# Substitutions in a nanobody against a glutaredoxin-like protein

The target is a glutaredoxin-like protein from Spizellomycetales.

Target sequence: MRPRLSPTLTLFTKQYCGLCESAKETILRVQQKVPFVLTEVDIEQPANKEWLRKYMFDVPVLHAGDKLVGMHRFTEREVEAWVQSDEISQGNKT

Starting nanobody, numbered sequentially along the chain: QVQLQESGGGLVQPGGSLRLSCAASGRTVSLDIVSWFRQAPGKEREFVAVARFSRGKTFYADSVQGRFTVSRDDAKNTVYLQMNSLKPEDTAVYYCAIDDPPSPKPPPDYWGQGTQVTVSA

Predicted starting complex, target first:
Amino acid sequence: MRPRLSPTLTLFTKQYCGLCESAKETILRVQQKVPFVLTEVDIEQPANKEWLRKYMFDVPVLHAGDKLVGMHRFTEREVEAWVQSDEISQGNKT
Amino acid sequence: QVQLQESGGGLVQPGGSLRLSCAASGRTVSLDIVSWFRQAPGKEREFVAVARFSRGKTFYADSVQGRFTVSRDDAKNTVYLQMNSLKPEDTAVYYCAIDDPPSPKPPPDYWGQGTQVTVSA
Repeated sequence: MRPRLSPTLTLFTKQYCGLCESAKETILRVQQKVPFVLTEVDIEQPANKEWLRKYMFDVPVLHAGDKLVGMHRFTEREVEAWVQSDEISQGNKT
Repeated sequence: QVQLQESGGGLVQPGGSLRLSCAASGRTVSLDIVSWFRQAPGKEREFVAVARFSRGKTFYADSVQGRFTVSRDDAKNTVYLQMNSLKPEDTAVYYCAIDDPPSPKPPPDYWGQGTQVTVSA
């Protein structure tokens, strides 16, 4: 039996963004119930200029693995579903 | 197959103005998320501006804020970059580019060929 890769979520945010704080709180609540790795990308950091161009009108933006799954607002149920979908996809790659 | 072509570049004195055009042809694609970039010789390509026309949103690099304006003429399927108060440091090849969602990759999906803008005394 091959070990499964942990699902990875990437949250794109910026400073002074109320929706971004709400989204992060939602994702952190899901993480207490379901295991996954959360990476946060501050699009305003100099190293992230291409993400700033791409997502500055749409933050918060959420990726599950290599897929864009949500923008602006999302619920705990949506986050749970996206984590489960990414976990199944990663397992199916064996 | 999306074809993008910039035009309107040229030689201008400091303080002058130019209007660049970006026309799309070939396969139909939305001119909704349109960016302008520029590249001076020996430098990395740098972001100039992005617009999301469906939301009426624009964002400009600090170096051009207040001097450059992006607009669109839907009847001509053309996006413009109006450049005012030009400075020698604005000298570069200017590129338009578009995103064709839902790609989760940072760079634009399609690029134009570029048009030279030269600002010299």

All structures and outcomes here are computed rather than measured, with each substitution's effect inferred from how a predictive model rates the interface.

## P to H at position 108

What happens when the binder's CDR3 takes P to H at position 108? Predicted affinity decreases sharply. P108 rests against the target's R53, a helix residue, and with H in its place the model cannot settle on a binding arrangement. Proline offers a compact nonpolar surface and restrains the backbone, so a larger, polar ring probably disturbs both the fit and the shape of the loop. The starting design remains the best so far.

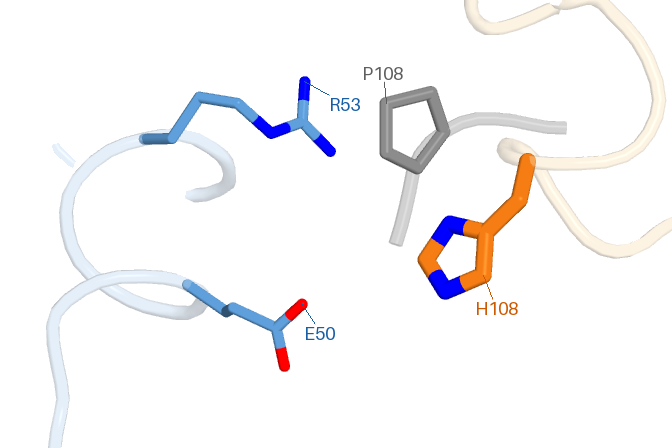
P to H at position 108, with the mutant laid onto the earlier design's pose near target E50 and R53, showing the old side chain in gray, the new one in orange and target residues in blue. The close-ups each come from a single predicted structure, whose polar contacts are dashed; the text follows the consensus of the predictions, so the two can differ.

## S to K at position 103

How does the same loop respond to S to K at position 103? The mutant shows a large decrease in predicted affinity and is set aside. S103 forms a backbone hydrogen bond with the target's K54, whereas the mutant has no reliable placement on the target. Backbone bonds depend on close approach, and a long, positive side chain may be hard to accommodate beside another lysine.

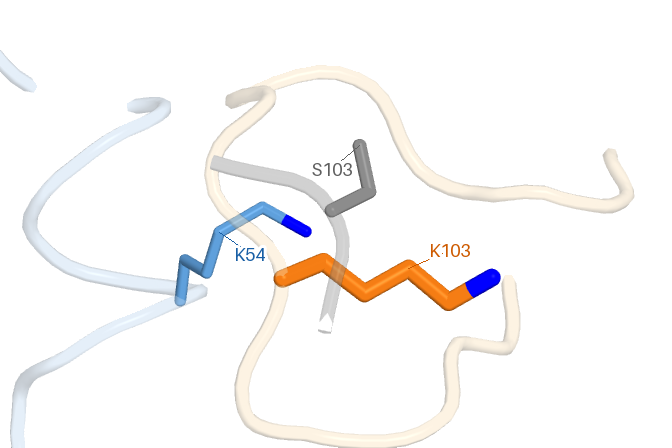
S to K at position 103, shown with target K54.

## F to Y at position 59

In CDR2, what comes of F to Y at position 59? Predicted affinity is essentially unchanged. F59 lies against the target's L52, M56 and F57, and Y59 touches the same residues. Tyrosine keeps the aromatic ring that suits this nonpolar patch, while its hydroxyl seems to add nothing useful. F stays.

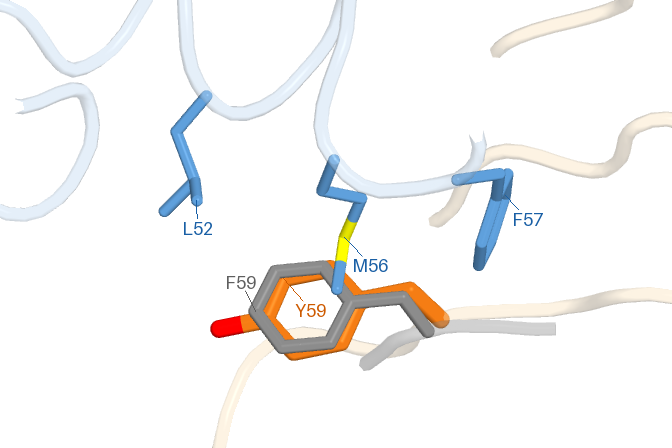
F to Y at position 59, shown with target L52, M56 and F57.

## K to R at position 105

Does K to R at position 105, in CDR3, make a difference? It leaves predicted affinity about where it was. Both residues form a backbone hydrogen bond with the target's K54. Since the contact involves the main chain, exchanging one long, positive side chain for another plausibly matters little. The starting design is retained.

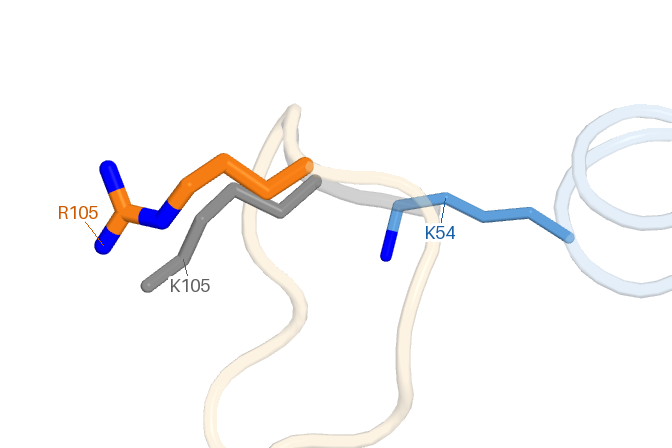
K to R at position 105, shown with target K54.

## D to I at position 99

What about D to I at position 99, near the start of CDR3? Here predicted affinity decreases steeply, and the substitution is dropped. D99 forms salt bridges with the target's R53 and K54, neighboring positive residues on a helix. Isoleucine cannot balance either charge, which likely explains why the model no longer finds a convincing complex.

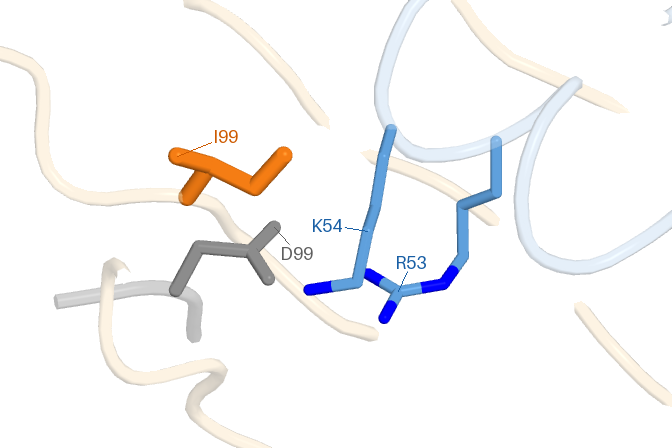
D to I at position 99, shown with target R53 and K54.

## P to D at position 108

How does the binder fare with P to D at position 108? A large decrease in predicted affinity follows. Proline's contact with the target's R53 gives way to an uncertain binding arrangement. An acid beside an arginine sounds attractive, but a salt bridge needs the right geometry as well as opposite charges. As with histidine, losing proline's shape and stiffness may be what counts, and P108 stays.

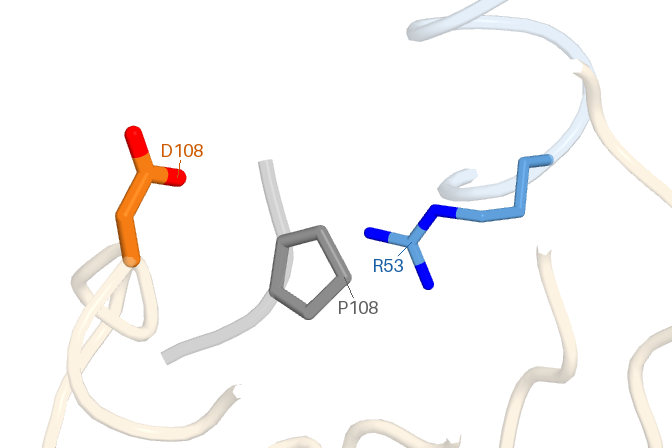
P to D at position 108, with the mutant laid onto the earlier design's pose near target R53.

## P to I at position 101 and P to E at position 107

What if CDR3 takes both P to I at position 101 and P to E at position 107? Predicted affinity increases, and this mutant becomes the best design so far, carrying both substitutions forward.

P101 has no consistent contact with the target, while I101 just reaches M71, a chemically suitable nonpolar partner on a strand. P107 only grazes the target's E50 and R53, and E107 puts a negative charge near E50, which would ordinarily be unfavorable. Elsewhere, binder R55 gains packing against target F57, and binder F59 loses its contact with target L52. These mixed changes do not clearly explain the gain, and neither substitution can be credited alone.

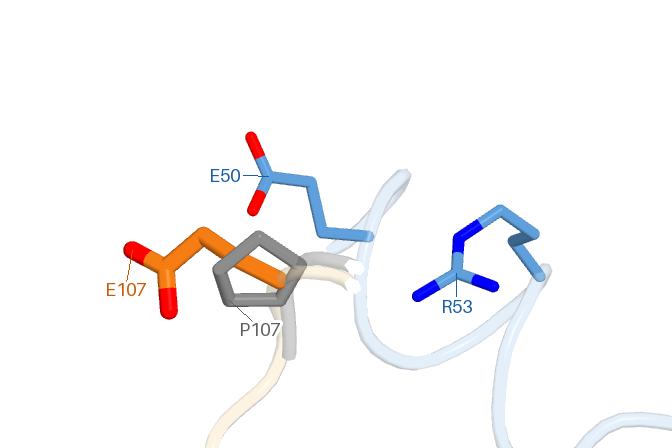
P to E at position 107, shown with target E50 and R53.

## P to Q at position 106

With those substitutions in place, what does P to Q at position 106 do? It produces a marked decrease in predicted affinity and is not kept. In the binder's CDR3, P106 sits against the target's E50 and W51 and makes a backbone hydrogen bond with R53. With Q106, the docking becomes unreliable. Proline rings often pack well on tryptophan, and a flexible, polar glutamine may give up both that fit and the backbone geometry behind the hydrogen bond.

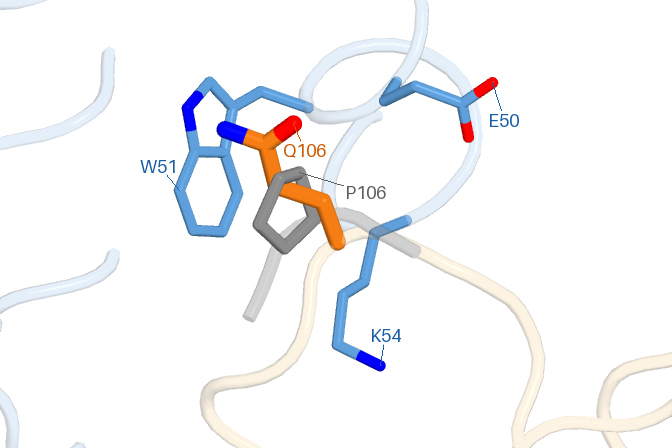
P to Q at position 106, shown with target E50, W51 and K54.

## S to V at position 35 and T to S at position 58

What is the result of pairing S to V at position 35, in CDR1, with T to S at position 58, in CDR2? Together they decrease predicted affinity greatly, and neither is adopted. Binder S35 hydrogen bonds to the target's R53, while binder T58 only brushes the target's F57. The mutant cannot be placed with confidence. Valine has no hydroxyl to continue the bond to R53, making it the likelier culprit, although the pair does not separate the two effects.

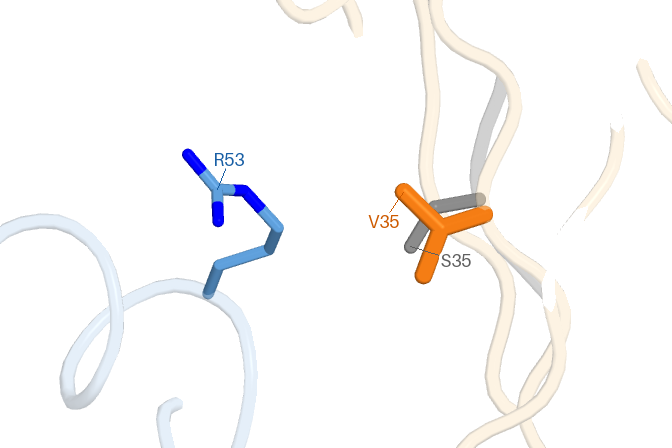
S to V at position 35, shown with target R53.

## S to R at position 35

And S to R at position 35, by itself? Predicted affinity decreases by a wide margin, so S35 stays. Its hydrogen bond to the target's R53 disappears along with any dependable model of the complex. Arginine would bring bulk and positive charge right beside the target's own arginine. Both mutants at this position are consistent with a need for a small hydrogen bond acceptor.

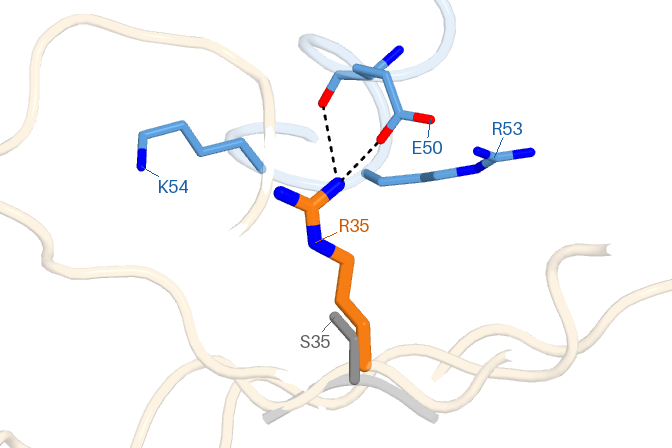
S to R at position 35, shown with target E50, R53 and K54.

## V to F at position 50

What follows from V to F at position 50, in CDR2? There is a severe decrease in predicted affinity, and the best design so far stands. Binder V50 packs against the target's R53, as do the framework residues F37 and F47. With F50, no clear binding arrangement emerges. The side chain is still nonpolar, so size is the probable difficulty: the ring may take up room that R53 needs.

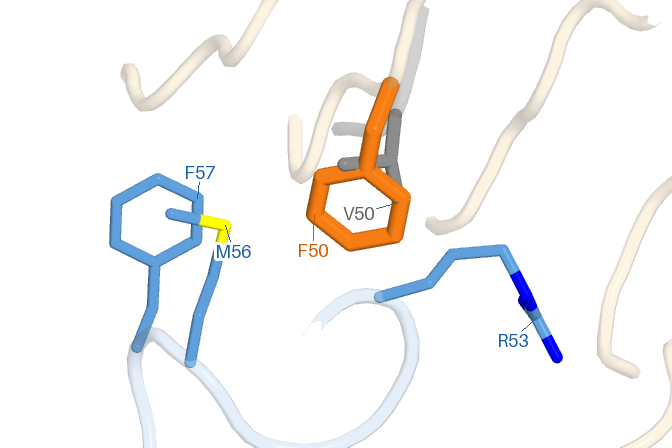
V to F at position 50, shown with target R53, M56 and F57.

## P to R at position 108

Back in CDR3, what is the effect of P to R at position 108? Predicted affinity again decreases sharply, and proline is kept. Where P108 packs against the target's R53, arginine leaves the model unsure how the proteins meet. Charge repulsion could contribute, but histidine and negatively charged aspartate also fare badly. The explanation that fits them all is that this site depends on proline's compact, rigid ring.

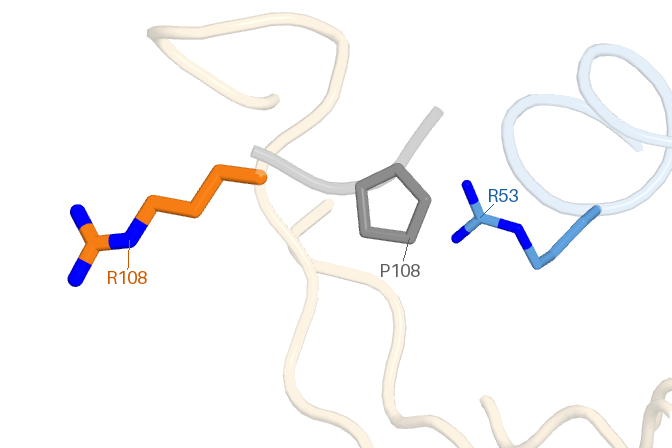
P to R at position 108, shown with target R53.

## R to K at position 55

How does R to K at position 55, in CDR2, compare? Predicted affinity holds roughly steady. Binder R55 forms a salt bridge with the target's D58, hydrogen bonds to H72 and the backbone of F57, and packs against F57 and H72. K55 keeps the salt bridge and the bond to the F57 backbone but gives up the rest. This suggests that a positive group reaching the target's loop matters more than arginine's additional contacts. With nothing gained, R55 remains.

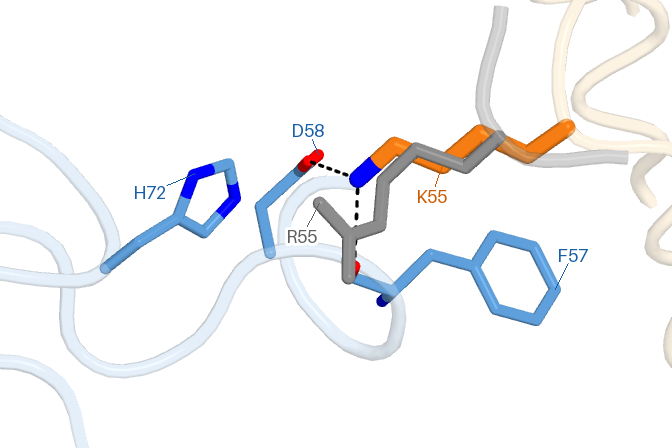
R to K at position 55, shown with target F57, D58 and H72.

## V to M at position 34

What does V to M at position 34, in CDR1, bring? An increase in predicted affinity makes this mutant the best design so far. Neither V34 nor M34 has a lasting contact with the target. However, the neighboring binder residue I33 now packs against the target's K54, while binder D99 loses its salt bridge to that lysine. Methionine may act indirectly, adjusting the nanobody's internal packing and the position of CDR1, though the contacts alone do not establish why this helps.

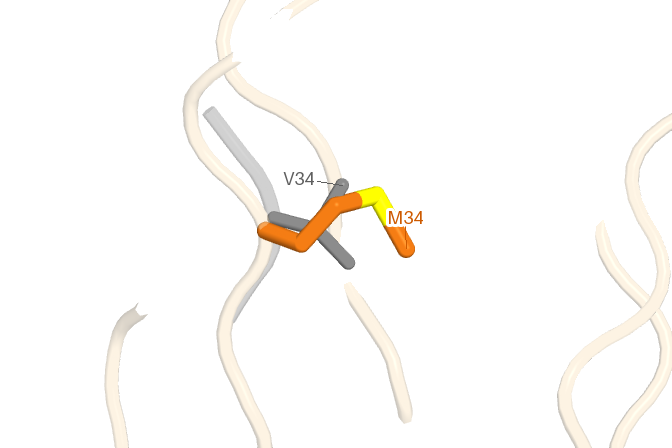
V to M at position 34, with no target residue close enough to be drawn.

## F to L at position 59

Returning to CDR2, what happens with F to L at position 59? Predicted affinity decreases, and the substitution is left behind. In the best design so far, F59 packs against the target's M56, while L59 touches the target's F57 instead. Leucine is nonpolar but smaller and lacks a flat face. Given that tyrosine is tolerated, an aromatic ring probably covers this patch better.

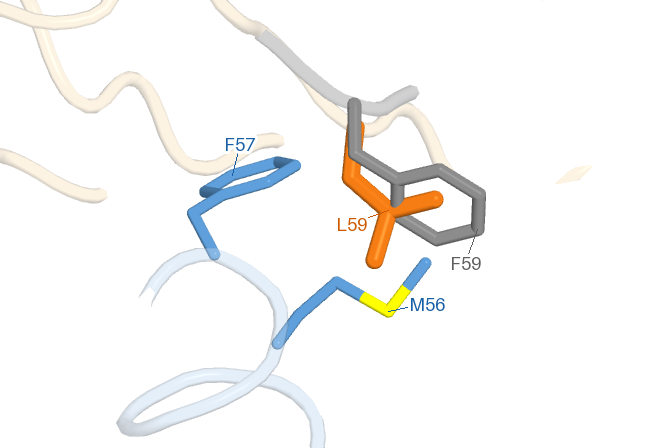
F to L at position 59, shown with target M56 and F57.

## F to W at position 59 and S to P at position 103

What comes of combining F to W at position 59 with S to P at position 103? The pair decreases predicted affinity heavily, and neither is carried forward.

W59 spreads beyond F59's contact with target M56 to reach L52, R53 and F57 as well. P103 packs against the target's D66, but S103's backbone hydrogen bond to K54 is gone. Elsewhere, binder D99 regains its salt bridge with K54 and binder P104 meets the target's H63. Meanwhile, binder I33 loses its packing on K54, and binder R55 loses both its packing on target F57 and its bond to that residue's backbone.

New contacts evidently need not make a better interface. Tryptophan may displace its neighbors, or proline may reshape CDR3, but the cost cannot be assigned to either alone.

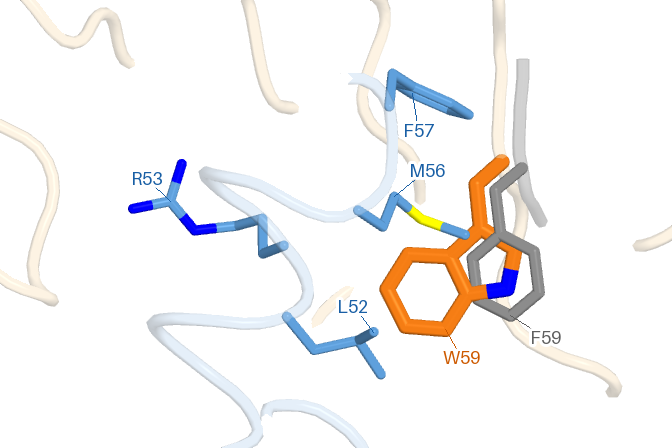
F to W at position 59, shown with target L52, R53, M56 and F57.

## P to L at position 102

How does CDR3 respond to P to L at position 102? Predicted affinity increases, and the substitution is kept. Both P102 and L102 make only glancing contact with the target's L68. The visible change is next door, where binder I101 now packs against the target's M71. Releasing proline's backbone constraint may let the loop settle closer to this nonpolar strand surface.

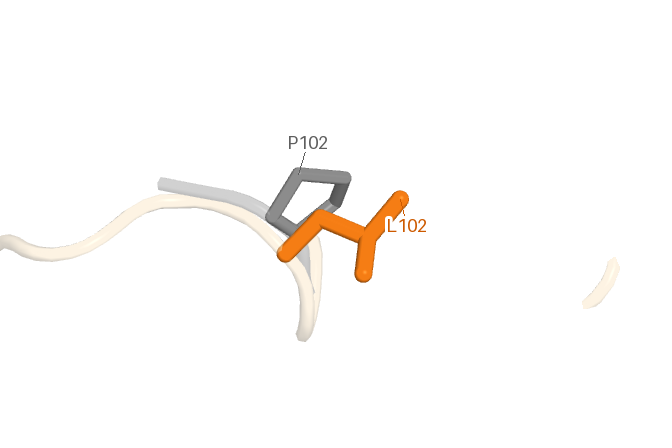
P to L at position 102, with no target residue close enough to be drawn.

## What the predictions favor for this target

The best design overall carries V to M at position 34, P to I at position 101, P to L at position 102 and P to E at position 107. Its predicted affinity is far higher than the starting design's, and its interface is modelled with confidence.

Its sequence is: QVQLQESGGGLVQPGGSLRLSCAASGRTVSLDIMSWFRQAPGKEREFVAVARFSRGKTFYADSVQGRFTVSRDDAKNTVYLQMNSLKPEDTAVYYCAIDDILSPKPEPDYWGQGTQVTVSA

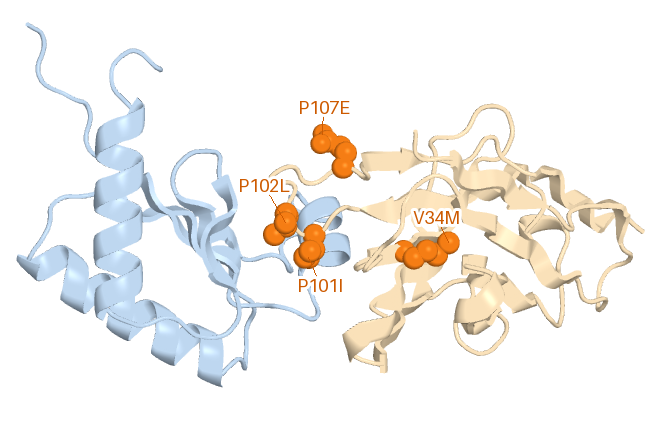
The whole final complex, with the target in pale blue, the binder in pale orange and the side chains that differ from the start as orange spheres.

The predictions favor a close fit around the target's R53. On the binder, that means a small hydrogen bonding residue at 35, a compact nonpolar one at 50, an acid at 99 and prolines at 106 and 108, supported by framework F37 and F47. The target's K54 is held by backbone hydrogen bonds from binder S103 and K105, with arginine also tolerated at 105, and by packing from I33 and D99.

At the target's M56, F57 and D58 loop, the predictions favor F or Y at binder position 59 and a positive side chain at 55. Binder R52 and K57 also contact this loop, though neither is varied here. Binder I101 adds nonpolar packing on target M71.

The gains come from positions with little or no direct contact at the outset, so such sites are worth exploring. The predictions argue against adding bulk or positive charge around the target's R53, removing the acid at binder position 99, putting lysine at 103, or replacing the prolines at 106 and 108.